# Substitutions in a minibinder for a Chloroflexota RNA methyltransferase

The target is an RNA methyltransferase from Chloroflexota.

Target sequence: MPYTPITSTQNNKVKLAVKLRGKRGRDQESRFLVDYHRDMERALHHGYQLDFALYCEALASEDDNVLVTALPNHRVYEVPESVMQKAAYRQNPGGILGVMHQKAVPHIQQMTAHDKPLLGLVNLQKPGNIGALLRTADATGFTTLLIDTTLDLYNPNIIRSSTGTCFLDTIYHATTQEAIDFFRQNAYRVISAHLDGTTSLFDTILTGRSAIILGTEDIGLDAIWVSHCDTLVKIPMIGHIADSLNVSVSGAVFMYEALRQRLATT

Starting binder: DDDDDLSPAEKRLLKKILAAVVKAFLKRFANSPNAPEAQQIGERMLEYLNNDDDDDDEFGSEDFFESWQKLESLV

Backbone model:
């Protein structure tokens, strides 16, 4: 079956896609863009609903073609390259662009399993760091808690840098006080990452109910997280450049060390 | 978006911890039914992670995550 064509950049579906490139449009429409087949497949697998897809055969990879044949035919619109160029977020768009409905990020009180290792991201700002940390959390089996951090997870830069792991059901939100109360109530060890930490990461037990807390990109962790942690932990550095690690690198080192410890215990 | 430009020290640190993770994985699952395939994949990963060549190292790259996912699928 051929797809319904859209040939005008003035079509309402094209206008909606353009609107969704910005946060205001995403908030107003409760929708978002996905422009890569793997990310769209992950979203669909995790119960996100497709509103429609724009398909440009001339730009489509083999993976794009496989995906588009799996979508409901009536939700796919075939577009020329000029329309895809107008609608897409990237300067060099692929052959598929999905418009999908948002889901609310659940609050920490909705979490039903309280035995997972937790990654707390406090007041993080940069989409690339958030996305990279989400990707690593997935790889290492962490559940992520967004603490006073943006809930605009459908920012295209987060989707891309997370490789679609932002769609997983392992992401929750809380305020700082809500998170501290949750950790106390559920017997989590709070492990705050800090350059002035009193304990080396490699001497820190990270198995069990552990919550690793990472601070902002520019000023690090607030005093409340220093005073309310069980352990203030640093990554020991050999050499002269240790004091300015990118937060996504710091988080990766913490999470992979936790994974190493889990693997080392029988 | 300077987050993709890891310093040499950052790359070295990540390589060391990732190598330790791969070694721990291979040791833990040494007796699994798919241990020979896991060993082969893990040794290739360790060759990459133990390489001090700065030119081709992309931590967080698709190749590392794909290899890690394949290792996990074997156990």
């Amino acid at each position: 079956m051929p797809y319904t064509p859209i040939t005008s950049t003035q079509n309402n579906k094209v206008k909606l896609a353009v609107k969704l490139r910005g946060k205001r449009g995403r908030d107003q429409e409760s929708r978002f863009l996905v422009d890569y087949h793997r990310d769209m497949e992950r979203a669909l697998h995790h119960g996100y609903q497709l509103d429609f897809a724009l398909y440009c055969e001339a730009l489509a990879s083999e993976d794009d073609n496989v995906l588009v044949t799996a979508l409901p035919n009536h939700r796919v619109y075939e577009v020329p390259e000029s329309v895809m160029q107008k609608a897409a977020y990237r300067q060099n768009p692929g052959g598929i662009l999905g418009v999908m409905h948002q889901k609310a990020v659940p609050h920490i009180q909705q979490m039903t399993a309280h035995d997972k290792p937790l990654l707390g991201l406090v007041n993080l700002q940069k989409p690339g760091n958030i996305g990279a940390l989400l990707r690593t959390a997935d790889a290492t089996g962490f559940t992520t808690l967004l603490i006073d951090t943006t809930l605009d997870l459908y920012n295209p830069n987060i989707i891309r840098s997370s490789t679609g792991t932002c769609f997983l059901d392992t992401i929750y939100h809380a305020t700082t006080q809500e998170a501290i109360d949750f950790f106390r109530q559920n017997a989590y060890r709070v492990i705050s990452a800090h350059l002035d930490g009193t304990t080396s990461l490699f001497d820190t037990i990270l198995t069990g109910r552990s919550a690793i807390i990472l601070g902002t990109e520019d000023i690090g962790l607030d005093a409340i997280w220093v005073s309310h942690c069980d352990t203030l932990v640093k990554i020991p550095m050999i050499g002269h450049i240790a004091d300015s690690l990118n937060v996504s690198v710091s988080g990766a080192v913490f999470m992979y060390e936790a994974l190493r410890q889990r693997l080392a215990t029988t | 978006d300077d987050d993709d430009d890891l310093s040499p020290a950052e790359k070295r640190l990540l390589k060391k911890i990732l190598a330790a993770v791969v070694k721990a994985f291979l040791k833990r699952f040494a007796n699994s039914p798919n241990a020979p395939e896991a060993q082969q994949i893990g040794e290739r990963m360790l060759e990459y992670l133990n390489n001090d060549d700065d030119d081709d190292d992309e931590f967080g790259s698709e190749d590392f995550f794909e290899s890690w996912q394949k290792l996990e699928s074997l156990v």

The structures and binding effects here, however plausible, are computed rather than measured.

## Design 1: L14→F

Is L14→F, in the binder's first helix, a neutral change for binding?

Prediction: No, it is highly detrimental. L14 rests against target V249, and with phenylalanine the model finds no reliable pose. The ring is probably too bulky for this spot. The starting binder remains the incumbent, the best design so far.

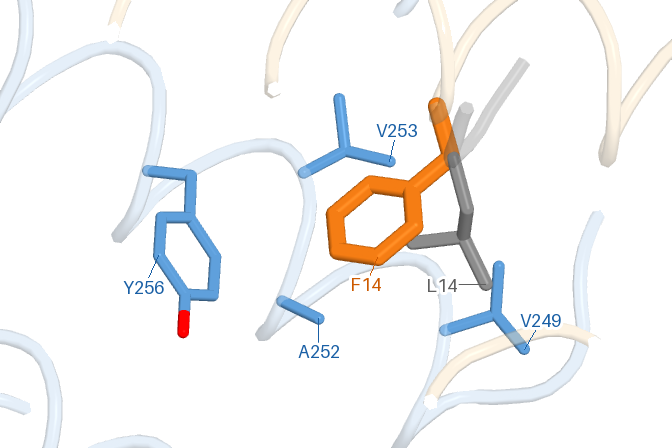
L14→F near target V249, A252, V253 and Y256, with the old side chain gray, the new one orange and target residues blue. Here and below, any dashes link polar atoms that lie close in one sampled model; the text goes by what most predictions agree on, which may be fewer bonds.

## Design 2: S61→W and W68→I

Do S61→W and W68→I, both in helix 3, make a better, worse or equivalent binder?

Prediction: A much worse binder. S61 only grazes target R135, whereas W68 lies against target L259 and hydrogen-bonds to the backbone of A139. The variant has no dependable placement. Isoleucine lacks tryptophan's broad ring and NH donor, which may matter, although neither substitution is isolated.

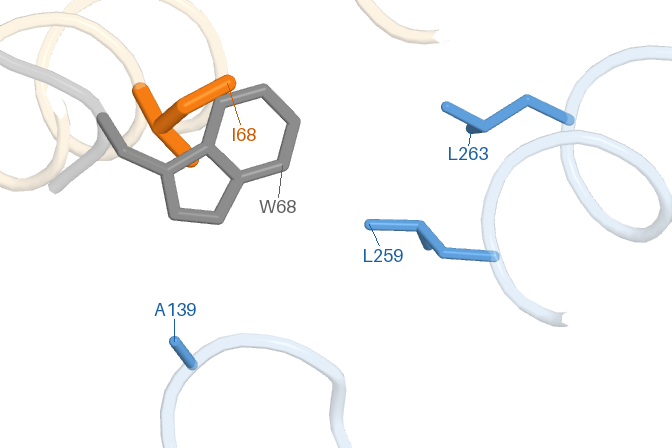
W68→I beside target A139, L259 and L263.

## Design 3: S61→W and F65→N

Could you check whether S61→W with F65→N gives the target a stronger partner?

Prediction: Yes, a stronger partner. Where serine barely reached target R135, W61 packs against target Y256. F65 had leaned on target R135 and A139, while N65 only brushes R135 and Y256. Binder W68 also loses its hydrogen bond to target A139.

The new aromatic contact may outweigh these losses, but the credit belongs to the pair, and both substitutions enter the incumbent. Since W61 is tolerated here, W68→I becomes the likelier problem in design 2.

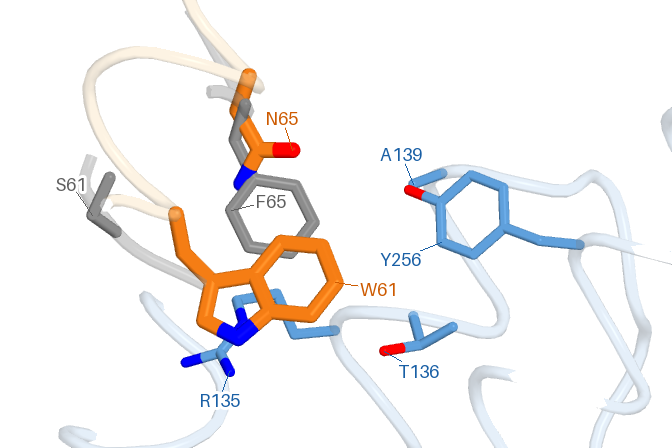
S61→W and F65→N with target R135, T136, A139 and Y256.

## Design 4: D1→T and E10→M

Does binding rise after D1→T and E10→M?

Prediction: No, it falls sharply. D1, at the binder's tip, makes no lasting target contact. E10, in helix 1, touches target L245 and V249 and hydrogen-bonds to the backbone of N246. No credible pose emerges, and the loss of that carboxylate is the more plausible cause.

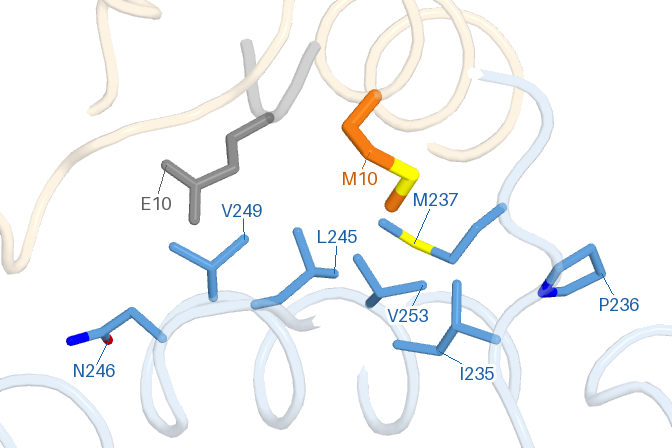
E10→M among target M237, L245, N246 and V249.

## Design 5: E10→D and A24→L

Are E10→D and A24→L likely to hurt the interaction?

Prediction: Yes, badly. The model cannot place this variant with confidence. Aspartate keeps E10's charge but may be too short to reach the backbone of target N246. Further along helix 1, leucine could crowd target L263, which A24 already touches. Either could be responsible.

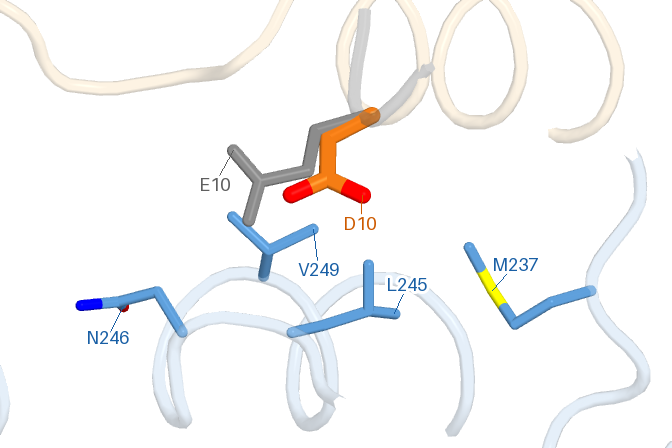
An overlay of E10→D with target M237, L245, N246 and V249.

## Design 6: R28→M and E62→D

True or false: the variant with R28→M and E62→D binds about as well as the incumbent?

Prediction: False; it binds far worse. In the incumbent, helix 1's R28 meets target L263 and T266, and helix 3's E62 forms a salt bridge with target R38. The variant sits differently, with M28 against target R135 and D62 skimming A242 and D243. Losing either original interaction might favor that shift.

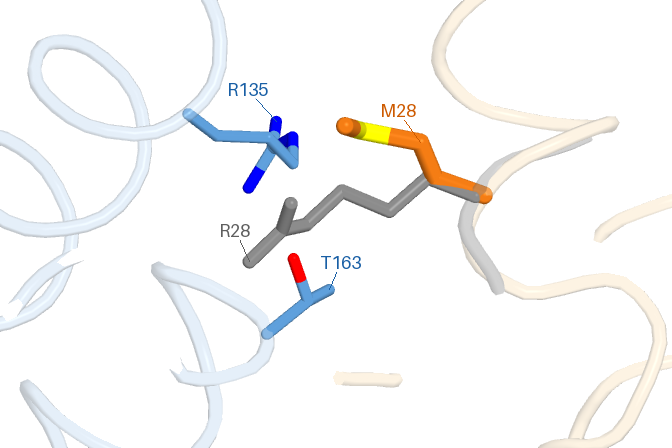
An overlay of R28→M with target R135 and T163.

## Design 7: I17→Y and F25→Q

Is combining I17→Y with F25→Q neutral for binding?

Prediction: No, it is very harmful. In helix 1, I17 nestles against target Y256 and E257, and F25 covers target L263. The variant yields no trustworthy pose. Tyrosine may overfill the first site, while polar glutamine is a poor match for the second.

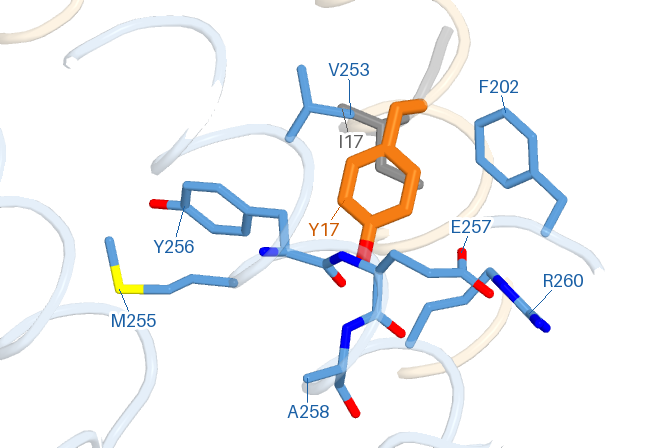
An overlay of I17→Y with target F202, Y256, E257 and R260.

## Design 8: L13→I and L14→F

Do L13→I and L14→F leave the binder better, worse or equivalent?

Prediction: Far worse. L13 fits among target M237, L245 and V253, next to L14's contact with target V249. Again no reliable pose appears. L14→F does this alone, so we learn only that isoleucine at 13 does not rescue it.

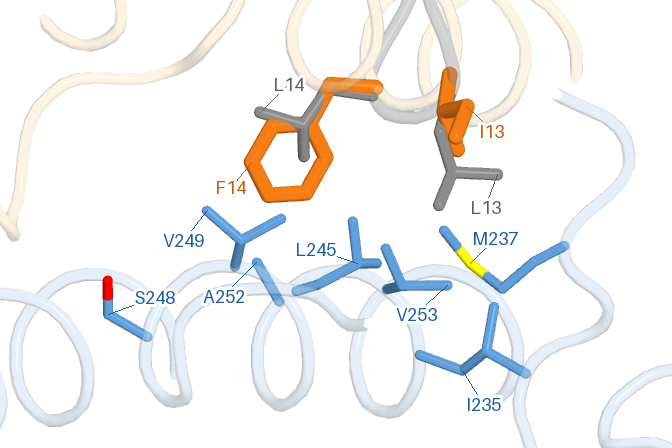
L13→I and L14→F near target M237, L245, V249 and V253.

## Design 9: D1→K and F25→L

Would D1→K with F25→L give the target a stronger partner than the incumbent?

Prediction: No, a much weaker one. The variant has no convincing placement. Because D1 has no steady hold on the target, suspicion falls on F25→L. Leucine is still hydrophobic but may cover target L263 less well than a ring. An effect of the charge reversal cannot be excluded.

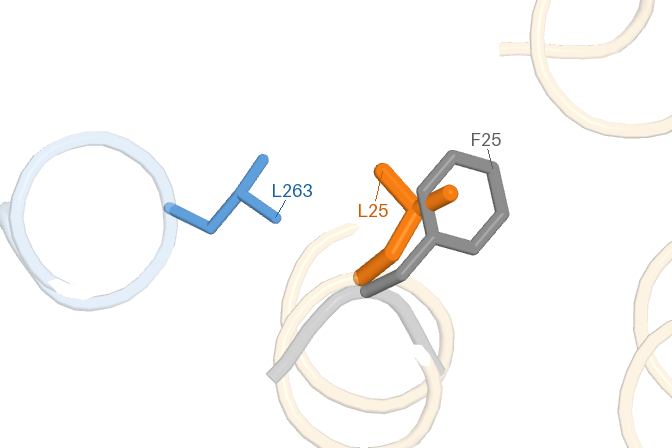
F25→L next to target L263.

## Design 10: V21→Y

Does V21→Y raise binding?

Prediction: No, it drops steeply. V21 sits midway along helix 1, surrounded by target Y256, L259 and R260. With tyrosine, the model no longer settles on a pose, suggesting that this niche has too little room for a large ring.

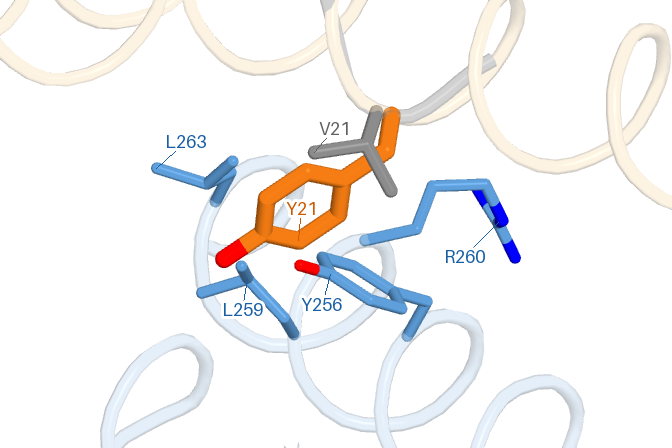
An overlay of V21→Y with target Y256, L259, R260 and L263.

## Design 11: R28→F and F64→L

Is pairing R28→F with F64→L likely to hurt the interaction?

Prediction: Yes, severely. No dependable pose remains. The pair removes the flexible, charged side chain beside target L263 and T266, along with a helix 3 ring that rests on target Y256. Their effects cannot be separated.

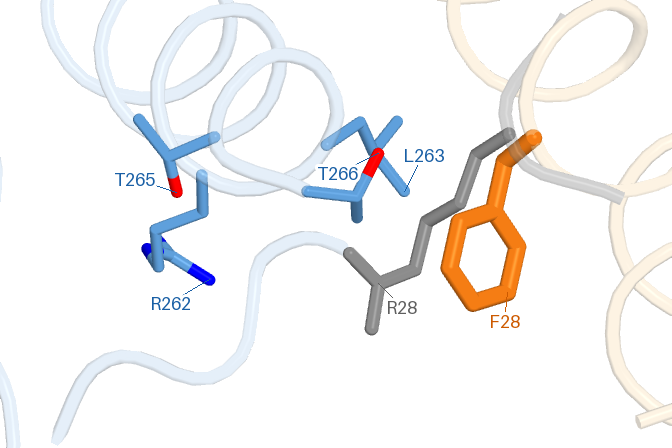
An overlay of R28→F with target R262, L263, T265 and T266.

## Design 12: D1→S and R28→Q

True or false: D1→S with R28→Q binds about as well as the incumbent?

Prediction: False; it binds much worse. The placement becomes uncertain. D1 lies outside the stable interface, so R28 is the likelier source. Glutamine is polar but shorter and uncharged, and may not replace arginine against target L263 and T266.

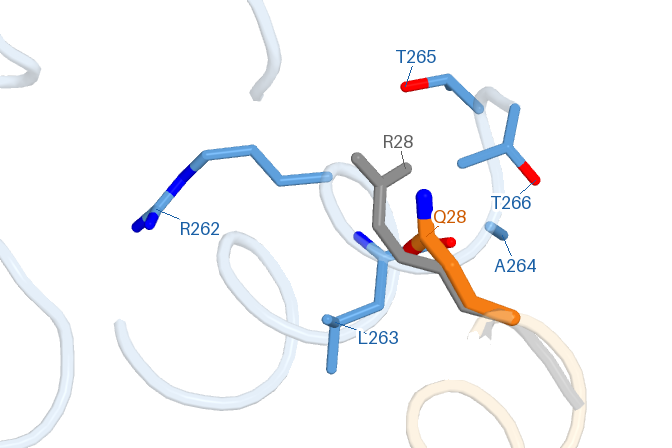
An overlay of R28→Q with target R262, L263, T265 and T266.

## Design 13: F25→E

Is F25→E neutral as far as binding goes?

Prediction: No, it is strongly detrimental. F25's contact with target L263 gives way to a different pose, in which E25 forms a salt bridge with target R135. That bridge apparently cannot replace the original packing. With the glutamine and leucine variants, this suggests that the ring matters.

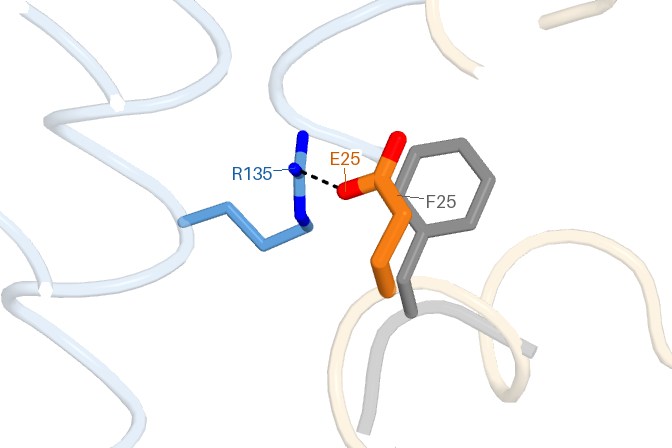
An overlay of F25→E with target R135.

## Design 14: A20→G

Does A20→G make a better, worse or equivalent binder?

Prediction: A far worse binder. A20's methyl group presses against target R260, which glycine hardly touches. Binder I17 trades target E257 for F202, and binder R28 gains a hydrogen bond to the backbone of target R262. Those gains seem insufficient, perhaps because glycine also destabilizes helix 1.

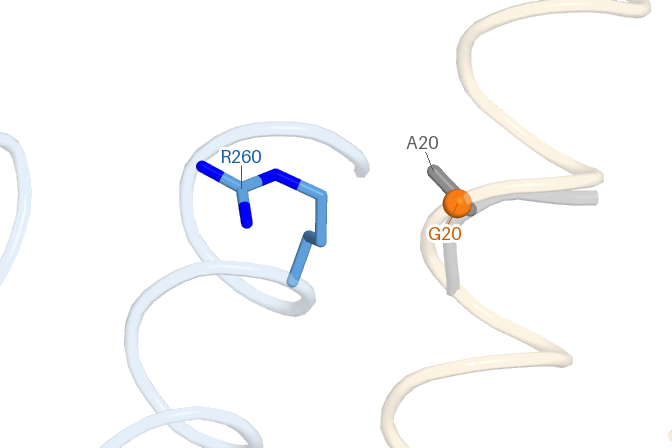
A20→G beside target R260.

## Design 15: R28→W

Could you check whether R28→W gives the target a stronger partner?

Prediction: No, a far weaker one. This substitution alone, at the contact with target L263 and T266, leaves no reliable pose. Bulk would not explain the methionine and glutamine variants, so the common thread may be losing arginine's charge and reach.

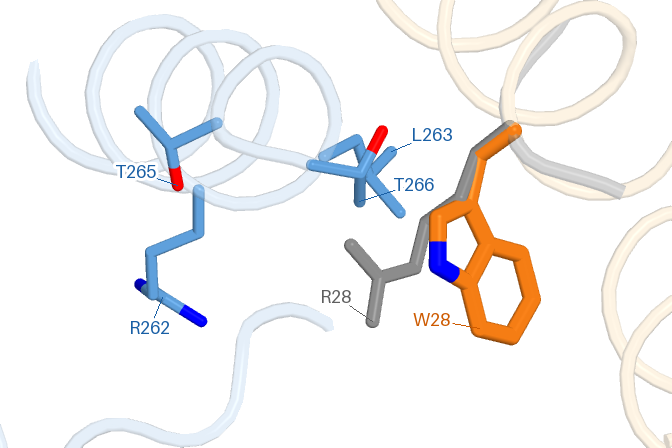
An overlay of R28→W with target R262, L263, T265 and T266.

## Design 16: E72→R

Does binding rise after E72→R?

Prediction: Yes, it rises. E72, late in helix 3, has no consistent target contact. R72 hydrogen-bonds to the backbone of target A139, and binder W68 regains its own bond to that residue. Arginine's long side chain and donor groups suit a backbone carbonyl, and its charge may also agree with nearby target D138. R72 joins the incumbent.

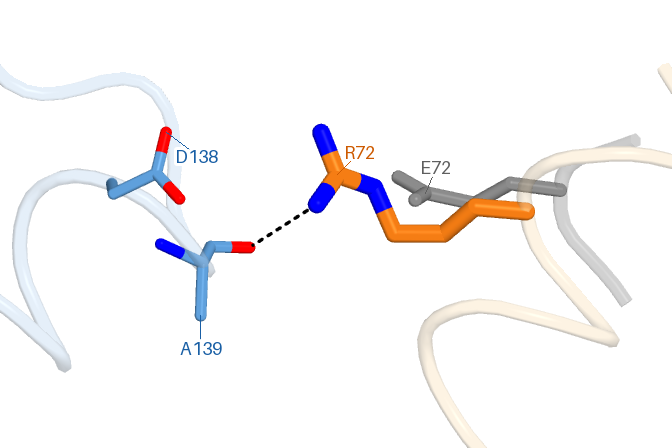
E72→R near target D138 and A139.

## Design 17: L49→A

Is L49→A, in helix 2, likely to hurt the interaction?

Prediction: Yes, greatly. Neither leucine nor alanine makes steady contact with the target here, so the interface offers no explanation. L49 may help support the binder's own fold.

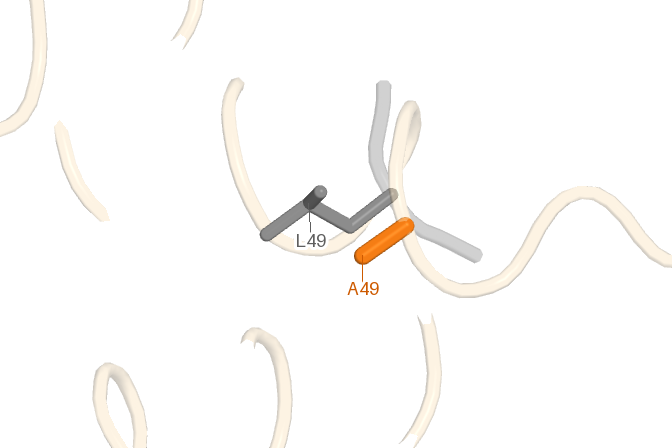
L49→A, with no target residue close enough to draw.

## The resulting binder

The best design overall is design 16, which carries S61→W, F65→N and E72→R. It is predicted to bind better than the starting binder, with a confidently modelled interface.

Final sequence: DDDDDLSPAEKRLLKKILAAVVKAFLKRFANSPNAPEAQQIGERMLEYLNNDDDDDDEFGWEDFNESWQKLRSLV

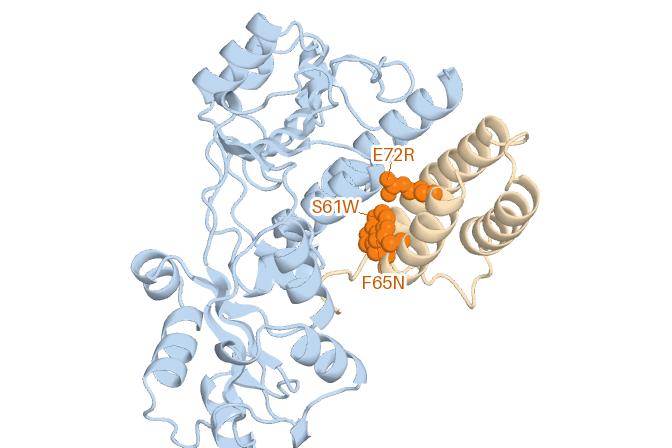
The final complex, with the target pale blue, the binder pale orange and the side chains that differ from the start as orange spheres.

## What this target wants

The predictions favor a closely fitted, mostly hydrophobic face on binder helix 1. A9 meets target I241, L13 and L14 cover the patch around target M237, V249 and V253, and I17, L18 and V21 gather around target Y256. Small A20 and A24 face target R260 and L263, with aromatic F25 also on L263. Flanking these, the models favor glutamate at 10, reaching the backbone of target N246, and arginine at 28, beside target T266.

On helix 3, they favor aromatic W61 and F64 against target Y256, and the hydrogen-bond donors W68 and R72 at the backbone of target A139. Both predicted gains come from this helix, although W61's is only seen together with N65.

The clearest things to avoid are large rings at binder positions 14, 21 and 28, glycine at 20, glutamate at 25 and alanine at 49. Cautions about replacing E10, I17, A24, E62, F64 or W68 are less certain, because they rest on paired substitutions.